# Design review: a minibinder for a Bacteroidota nucleotidyltransferase

The target was a nucleotidyltransferase from Bacteroidota, possibly a single domain of it.

Target sequence: MANEDIRWIQRFNNYRKALARLGEAVALAEERDLSDLEQQGLIQGFEFTFDLAWKTLQDYLRHHNRPNDNGGPNVIITQALEDGIIKGEEAWKAMKKSRDLTSHSYDGETADDIAENILDTYHDLFIQLETRLQLEKINEEKNLFNPNDTE

Starting binder: AKLTSEEKRERRRERRFERRIAEFFEFLSYIAERLRDAGGGDSDFPEAALELLRSFFDNLLAELYDRLAAARRRARS

In silico complex, binder last:
Amino acid sequence: MANEDIRWIQRFNNYRKALARLGEAVALAEERDLSDLEQQGLIQGFEFTFDLAWKTLQDYLRHHNRPNDNGGPNVIITQALEDGIIKGEEAWKAMKKSRDLTSHSYDGETADDIAENILDTYHDLFIQLETRLQLEKINEEKNLFNPNDTE
Amino acid sequence: AKLTSEEKRERRRERRFERRIAEFFEFLSYIAERLRDAGGGDSDFPEAALELLRSFFDNLLAELYDRLAAARRRARS
Repeated sequence: MANEDIRWIQRFNNYRKALARLGEAVALAEERDLSDLEQQGLIQGFEFTFDLAWKTLQDYLRHHNRPNDNGGPNVIITQALEDGIIKGEEAWKAMKKSRDLTSHSYDGETADDIAENILDTYHDLFIQLETRLQLEKINEEKNLFNPNDTE
Repeated sequence: AKLTSEEKRERRRERRFERRIAEFFEFLSYIAERLRDAGGGDSDFPEAALELLRSFFDNLLAELYDRLAAARRRARS
């Protein structure tokens, strides 16, 4: 009955929490250089936020009966780009590549590159997704509580 | 010339601010379209949309104040 029972909205709420925590690390990095421990936290926050981002998109595509809603991150991101839910194909694909690198052992130079890209680009992609899905959530709320049901 | 750590941080803050401005205007366009489409006032344009607009505006103001404070500190040093 209520929109809080809609799966993509439930996951989107968790995405927002992860993004807010990542934002705290980004804000710290904008004031000073991060320690190695703080950089590890930034990268881990990126991992959590990315995983929630593509899973939220998957739930969203399923809710709207879109094609290709049953694949891994590349499939979901490609469909989201085609549908215009997200923009910036090169940046999103670079972000997926960075996420893959974090799943394997990597050296400090690779960690530095990923951290820099999170600060320069990836955090902004997550904010853009958050803004778009907030608008979609508003549209979903209106549809659920259409005044026609009260006449 | 190579950018210092502080210059890199300043460029990141500027890009983020520009993106926030762009998002604010995109959201304003969305609101304007919804108000035009609801010209007869048949549905409440949701209070959540107004709260989101307020949040965008408050964030832009906070960012602007931070930039002005930082610029004033650099001018005095």

Every structure and outcome here was computed, and nothing was measured in a lab.

Step 1. S55K/D66A altered the binder's second helix. The starting design, which was the first reference, could not be placed reliably on the target, so neither residue had known contacts. Following these changes, the target was predicted to be bound about as well as before. The placement remained uncertain, and the reference stayed.

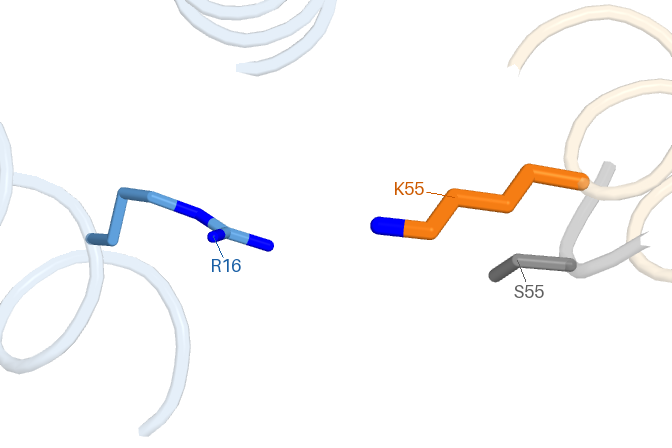
S55K near target R16, with the old side chain gray, the new one orange and target residues blue. Each close-up shows one of several predicted models, with close polar atoms joined by dashes; a bond that most other predictions lack is treated as absent in the text.

Step 2. R19T/R34Q replaced two arginines in the first helix, also without known partners. For this binder, the pair was predicted to be binding-neutral. Shedding two positive charges did not settle it on the target, and neither change was kept.

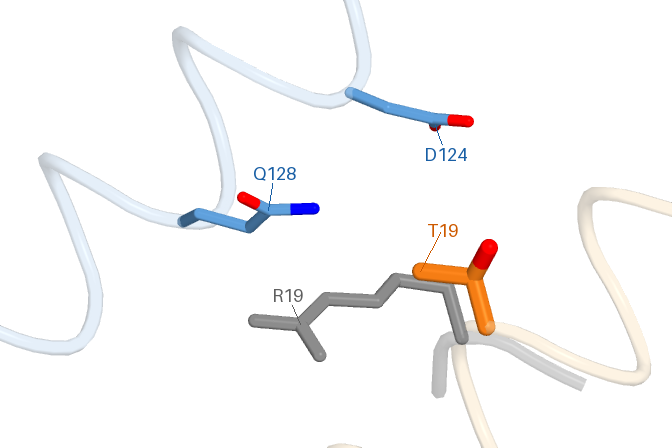
R19T with target D124 and Q128.

Step 3. R19F/R20H/F56R changed both helices, again with no established contacts to go on. Introducing them gave an improvement in predicted binding, and this became the reference. The binder now had a defined position: F19 lay against target D124, R56 hydrogen-bonded to target T131 and Q134, and H20 found no lasting partner. A ring on one helix and a hydrogen-bond donor on the other may have anchored it together.

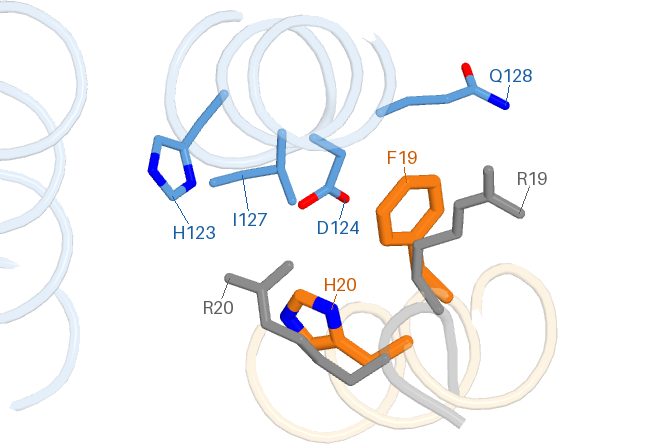
R19F and R20H with target H123, D124, I127 and Q128.

Step 4. In R16K/E23F/D44S, R16 had formed a salt bridge with target E30 and a hydrogen bond to the backbone of target L119. E23 had hydrogen-bonded to target T131, and D44 had touched target K142. Predicted binding was likely equal to that of the reference, which stayed. K16 kept the backbone bond and paired with target D124, F23 covered target Q128 and T131, and S44 hydrogen-bonded to target K142. The contacts seemed to have been traded for others of similar worth.

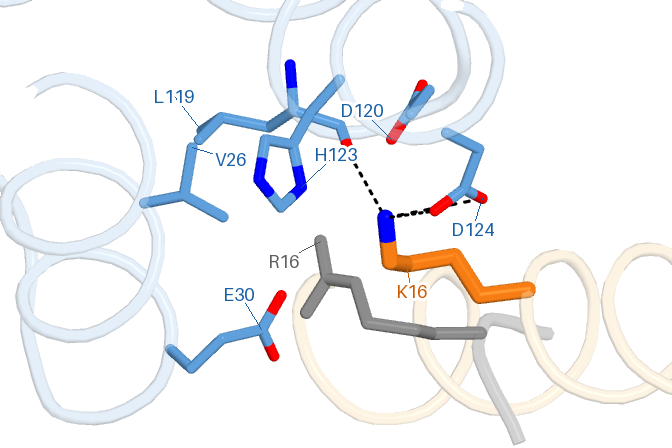
R16K with target V26, E30, L119, D120, H123 and D124.

Step 5. F27T/D37A replaced a ring resting on target T131 and L135 and an aspartate with no regular contact. For this variant, the predicted strength of binding grew, and it became the reference. T27 still met target L135, while A37 remained free. Elsewhere, binder K8 gained a salt bridge to target E116, and binder Y30 reached target R132. The smaller residue at 27 may have let the helix seat better, though neither change was tried alone.

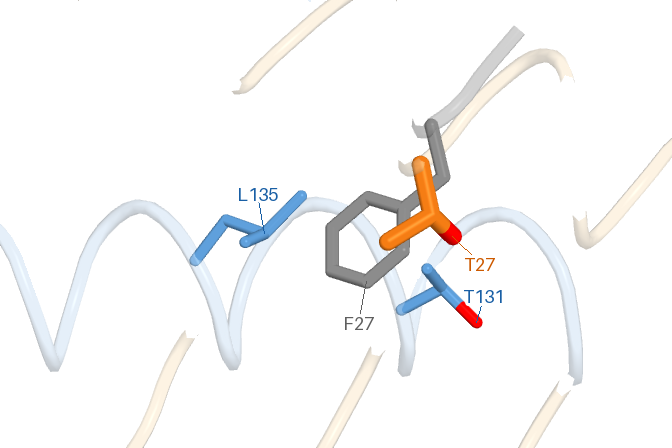
F27T with target T131 and L135.

Step 6. In R9D/E26D, R9 had lain along target E30 and R32 and paired with target D33, while E26 had paired with target K87. Following these changes, the target was predicted to be bound about as well as by the reference, which stayed. D26 kept its salt bridge, but D9 lost contact, the binder shifted, and its K8 left target E116. This end of the interface was apparently forgiving.

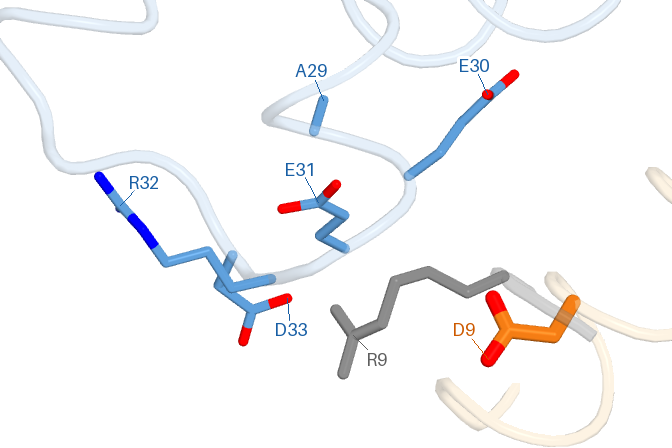
R9D with target A29, E30, E31, R32 and D33.

Step 7. R15N/Y30M/R56E replaced three interface residues. R15 had formed a salt bridge with target D120, Y30 had spanned target R132, L135, E136 and N139, and R56 had hydrogen-bonded to target T131. The set was predicted to hinder binding and was dropped. N15 lost contact, M30 lacked the tyrosine's hydrogen bonds, and E56 only grazed target T131. Lost polar contacts were a plausible cause, even though binder R11 picked up a salt bridge to target D120.

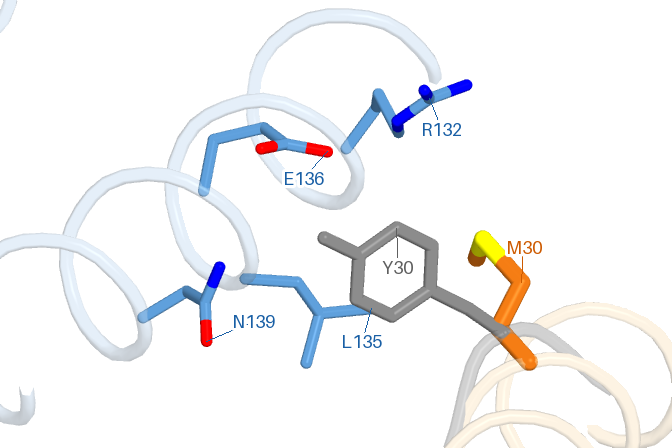
Y30M with target R132, L135, E136 and N139.

Step 8. In R12Y/P46M, R12 had rested on target L119 and paired with target D120, and P46 had touched target I138 and K142. Introducing the pair brought a steep decline in predicted binding, and it was discarded. The binder could no longer be placed reliably. Tyrosine could not reproduce the salt bridge, and replacing proline may have disturbed the second helix, so either change could have been responsible.

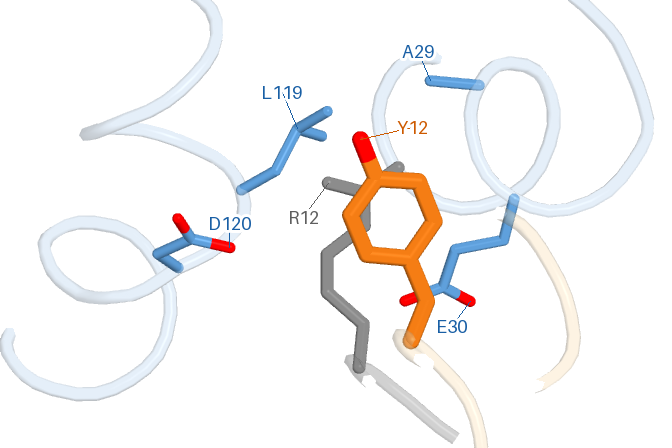
R12Y with target A29, E30, L119 and D120.

Step 9. R12F/F19H altered the same arginine and the ring lying across target D124, I127 and Q128. Predicted binding was far worse than that of the reference, which stayed. F12 touched target E30, L119 and D120 but offered the acids no countercharge. H19 hydrogen-bonded to target D124 and left the other two residues. Two large losses involving R12 suggested that its charge mattered, although each had a companion change.

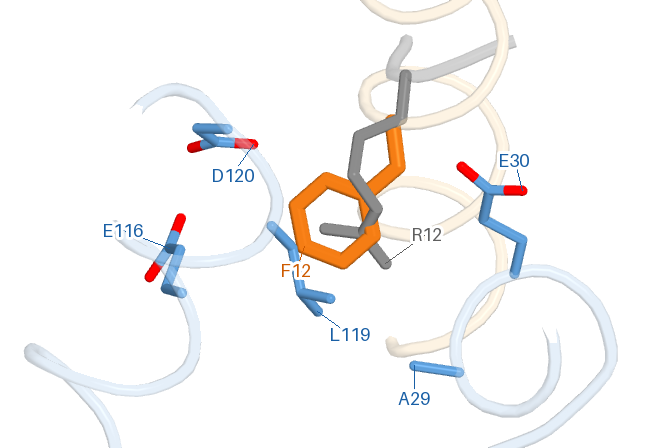
R12F with target A29, E30, E116, L119 and D120.

Step 10. In E23R/Y30E/D42Y, E23 had touched target Q128 and hydrogen-bonded to target T131, Y30 had held its broad patch around target L135, and the loop residue D42 had been free. For this variant, the predicted strength of binding shrank sharply, and it was set aside. R23 moved to target I127, binder E30 touched only target L135, and Y42 found no partner. Binder R34 came close to target R132, and binder E26 lost target K87. Repulsion between the arginines and lost contact with target T131 may both have contributed.

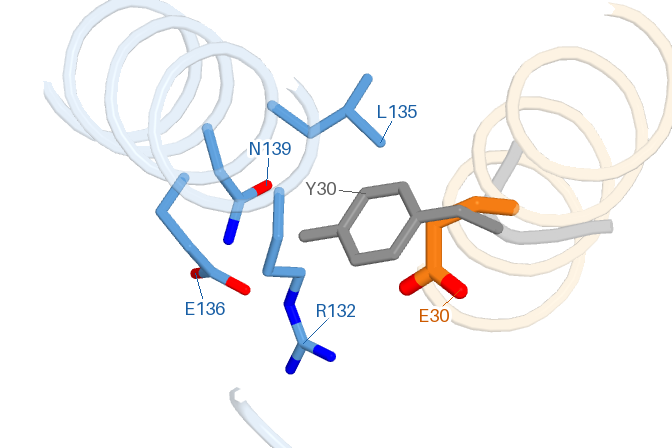
Y30E with target R132, L135, E136 and N139.

Step 11. E23L/R56Q replaced two residues that had each hydrogen-bonded to target T131. Following these changes, the target was predicted to be bound better, and the variant became the reference. L23 sat against target Q128 and T131, Q56 only brushed target T131, and binder I31 reached target L135. Leucine may have covered the nonpolar parts of this patch without the cost of burying a charge, but the two changes were not separated.

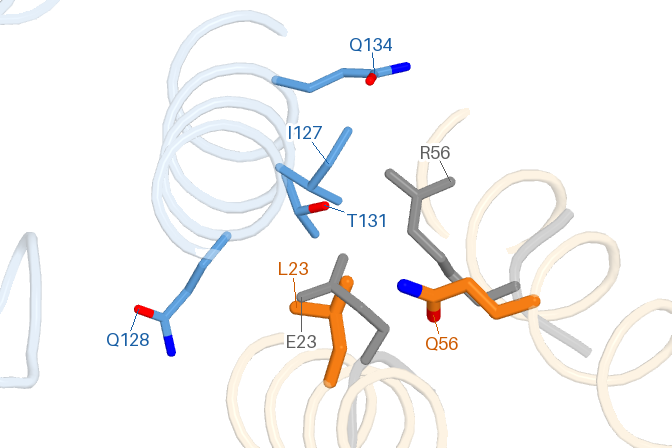
E23L and R56Q with target I127, Q128, T131 and Q134.

Step 12. In R9Y/R16L/F19M, R9 had paired with target D33, R16 had paired with target E30, and F19 had covered target D124 and Q128. The set was predicted to hinder binding severely and was dropped. Y9 touched only target E30, L16 made glancing contacts, and M19 still occupied the ring's site. Both salt bridges were gone. Since R9 had been expendable in step 6, the lost charge at 16 was the stronger suspect.

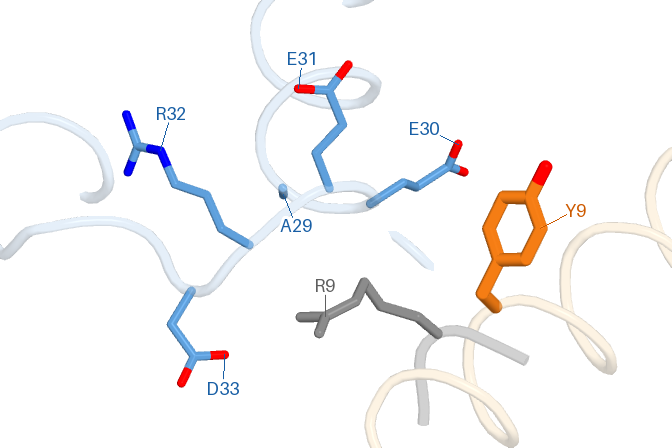
R9Y with target A29, E30, E31, R32 and D33.

Step 13. R16Y/L23N/D44Q replaced the arginine paired with target E30, the leucine on target Q128 and T131, and an aspartate that by then had no partner. Introducing them gave a decline in predicted binding, so the reference stayed. Y16 lay against target V26, E30 and D124 and hydrogen-bonded to the backbone of target L119. N23 hydrogen-bonded to target T131, and Q44 remained free. The new bonds apparently did not make up for a lost salt bridge and a less hydrophobic position 23.

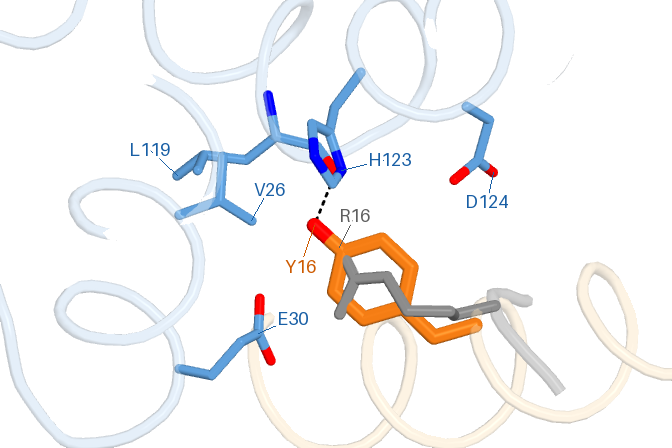
R16Y with target V26, E30, L119, H123 and D124.

Step 14. In Y30E/R34M/R67V, Y30 had touched target R132 and L135 and hydrogen-bonded to target E136 and N139. R34 had grazed target N139, and R67 had no partner. Predicted binding was likely better than that of the reference, and this variant replaced it. Binder E30 touched only target L135, M34 settled on target I138, and V67 stayed free. Binder R12 gained a salt bridge to target E30. Methionine may have suited the hydrophobic surface better than arginine. Y30E had also been part of the large loss in step 10, so its own effect remained unclear.

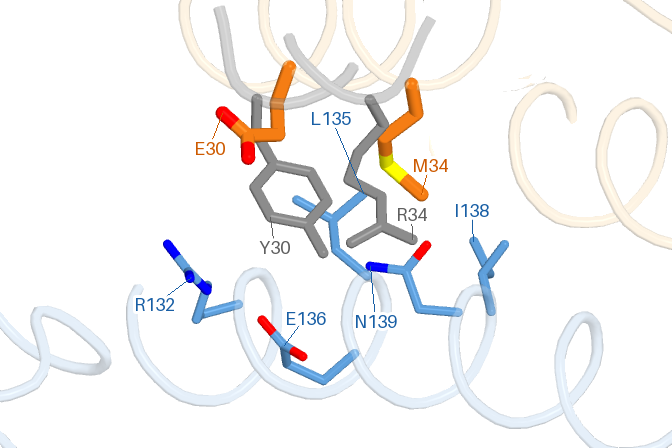
Y30E and R34M with target R132, L135, E136, I138 and N139.

Step 15. F45Y/Q56R changed a ring resting on target I138 and a glutamine that now hydrogen-bonded to target T131. For this variant, the predicted strength of binding persisted, and the reference stayed. Y45 and R56 preserved both interactions, which probably explained the tie, although binder I31 slipped off target L135.

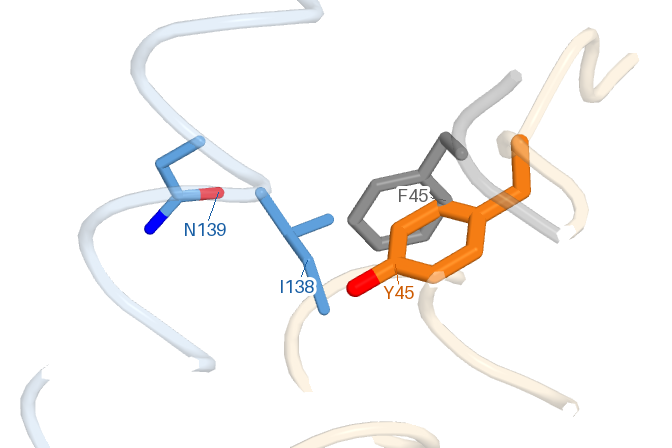
F45Y with target I138 and N139.

Step 16. In R15E/F45H, R15 had lain against target D120 and hydrogen-bonded to its backbone, and F45 had covered target I138. Following these changes, the target was predicted to be bound worse than by the reference, which stayed. E15 lost contact, plausibly repelled by the aspartate. The more polar H45 left target I138 for target E141 and F145, which may have added to the loss.

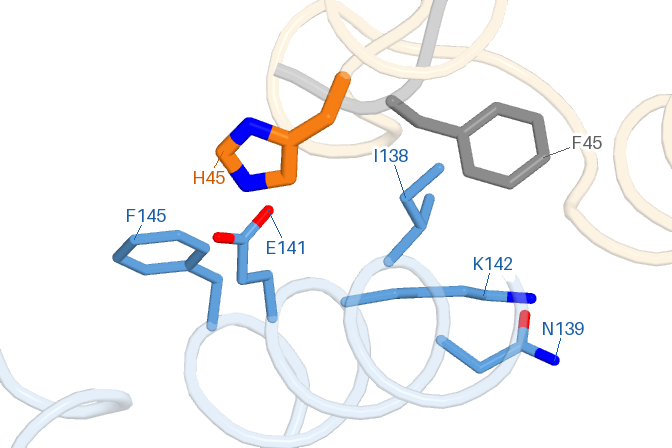
F45H with target I138, N139, E141, K142 and F145.

The best design was that of step 14, carrying R19F/R20H/E23L/F27T/Y30E/R34M/D37A/F56Q/R67V relative to the start. Its modelled interface was confident, and its predicted binding was far better than the starting design's.

Final binder: AKLTSEEKRERRRERRFEFHIALFFETLSEIAEMLRAAGGGDSDFPEAALELLRSQFDNLLAELYDVLAAARRRARS

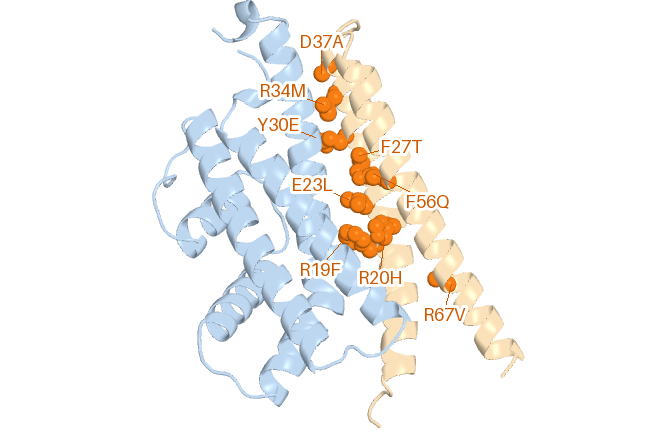
The final complex, with the target pale blue, the binder pale orange and side chains that differ from the start as orange spheres.

The predictions favored positive charge facing the target's acidic patch, with binder R12, R15 and R16 against target E30 and D120. Lysine was tolerated at 16, whereas every variant that removed one of these charges fared worse. The salt bridges from binder K8 and R9 to target E116 and D33 appeared more dispensable.

Along the target helix from D124 to I138, the predictions favored mostly uncharged side chains on the binder: phenylalanine at 19, leucine at 23, the smaller threonine at 27, and hydrophobic I31, M34, A48 and L52 around target L135 and I138. Position 45 accepted phenylalanine or tyrosine, and 56 accepted glutamine or arginine as a hydrogen-bond donor to target T131. Position 30 showed no settled preference. The choices to avoid were aromatics at 12, uncharged or acidic residues at 15, uncharged ones at 16, arginine or asparagine at 23, glutamate at 56, and histidine at 19 or 45. Because changes always came in groups, each of these preferences remained an inference.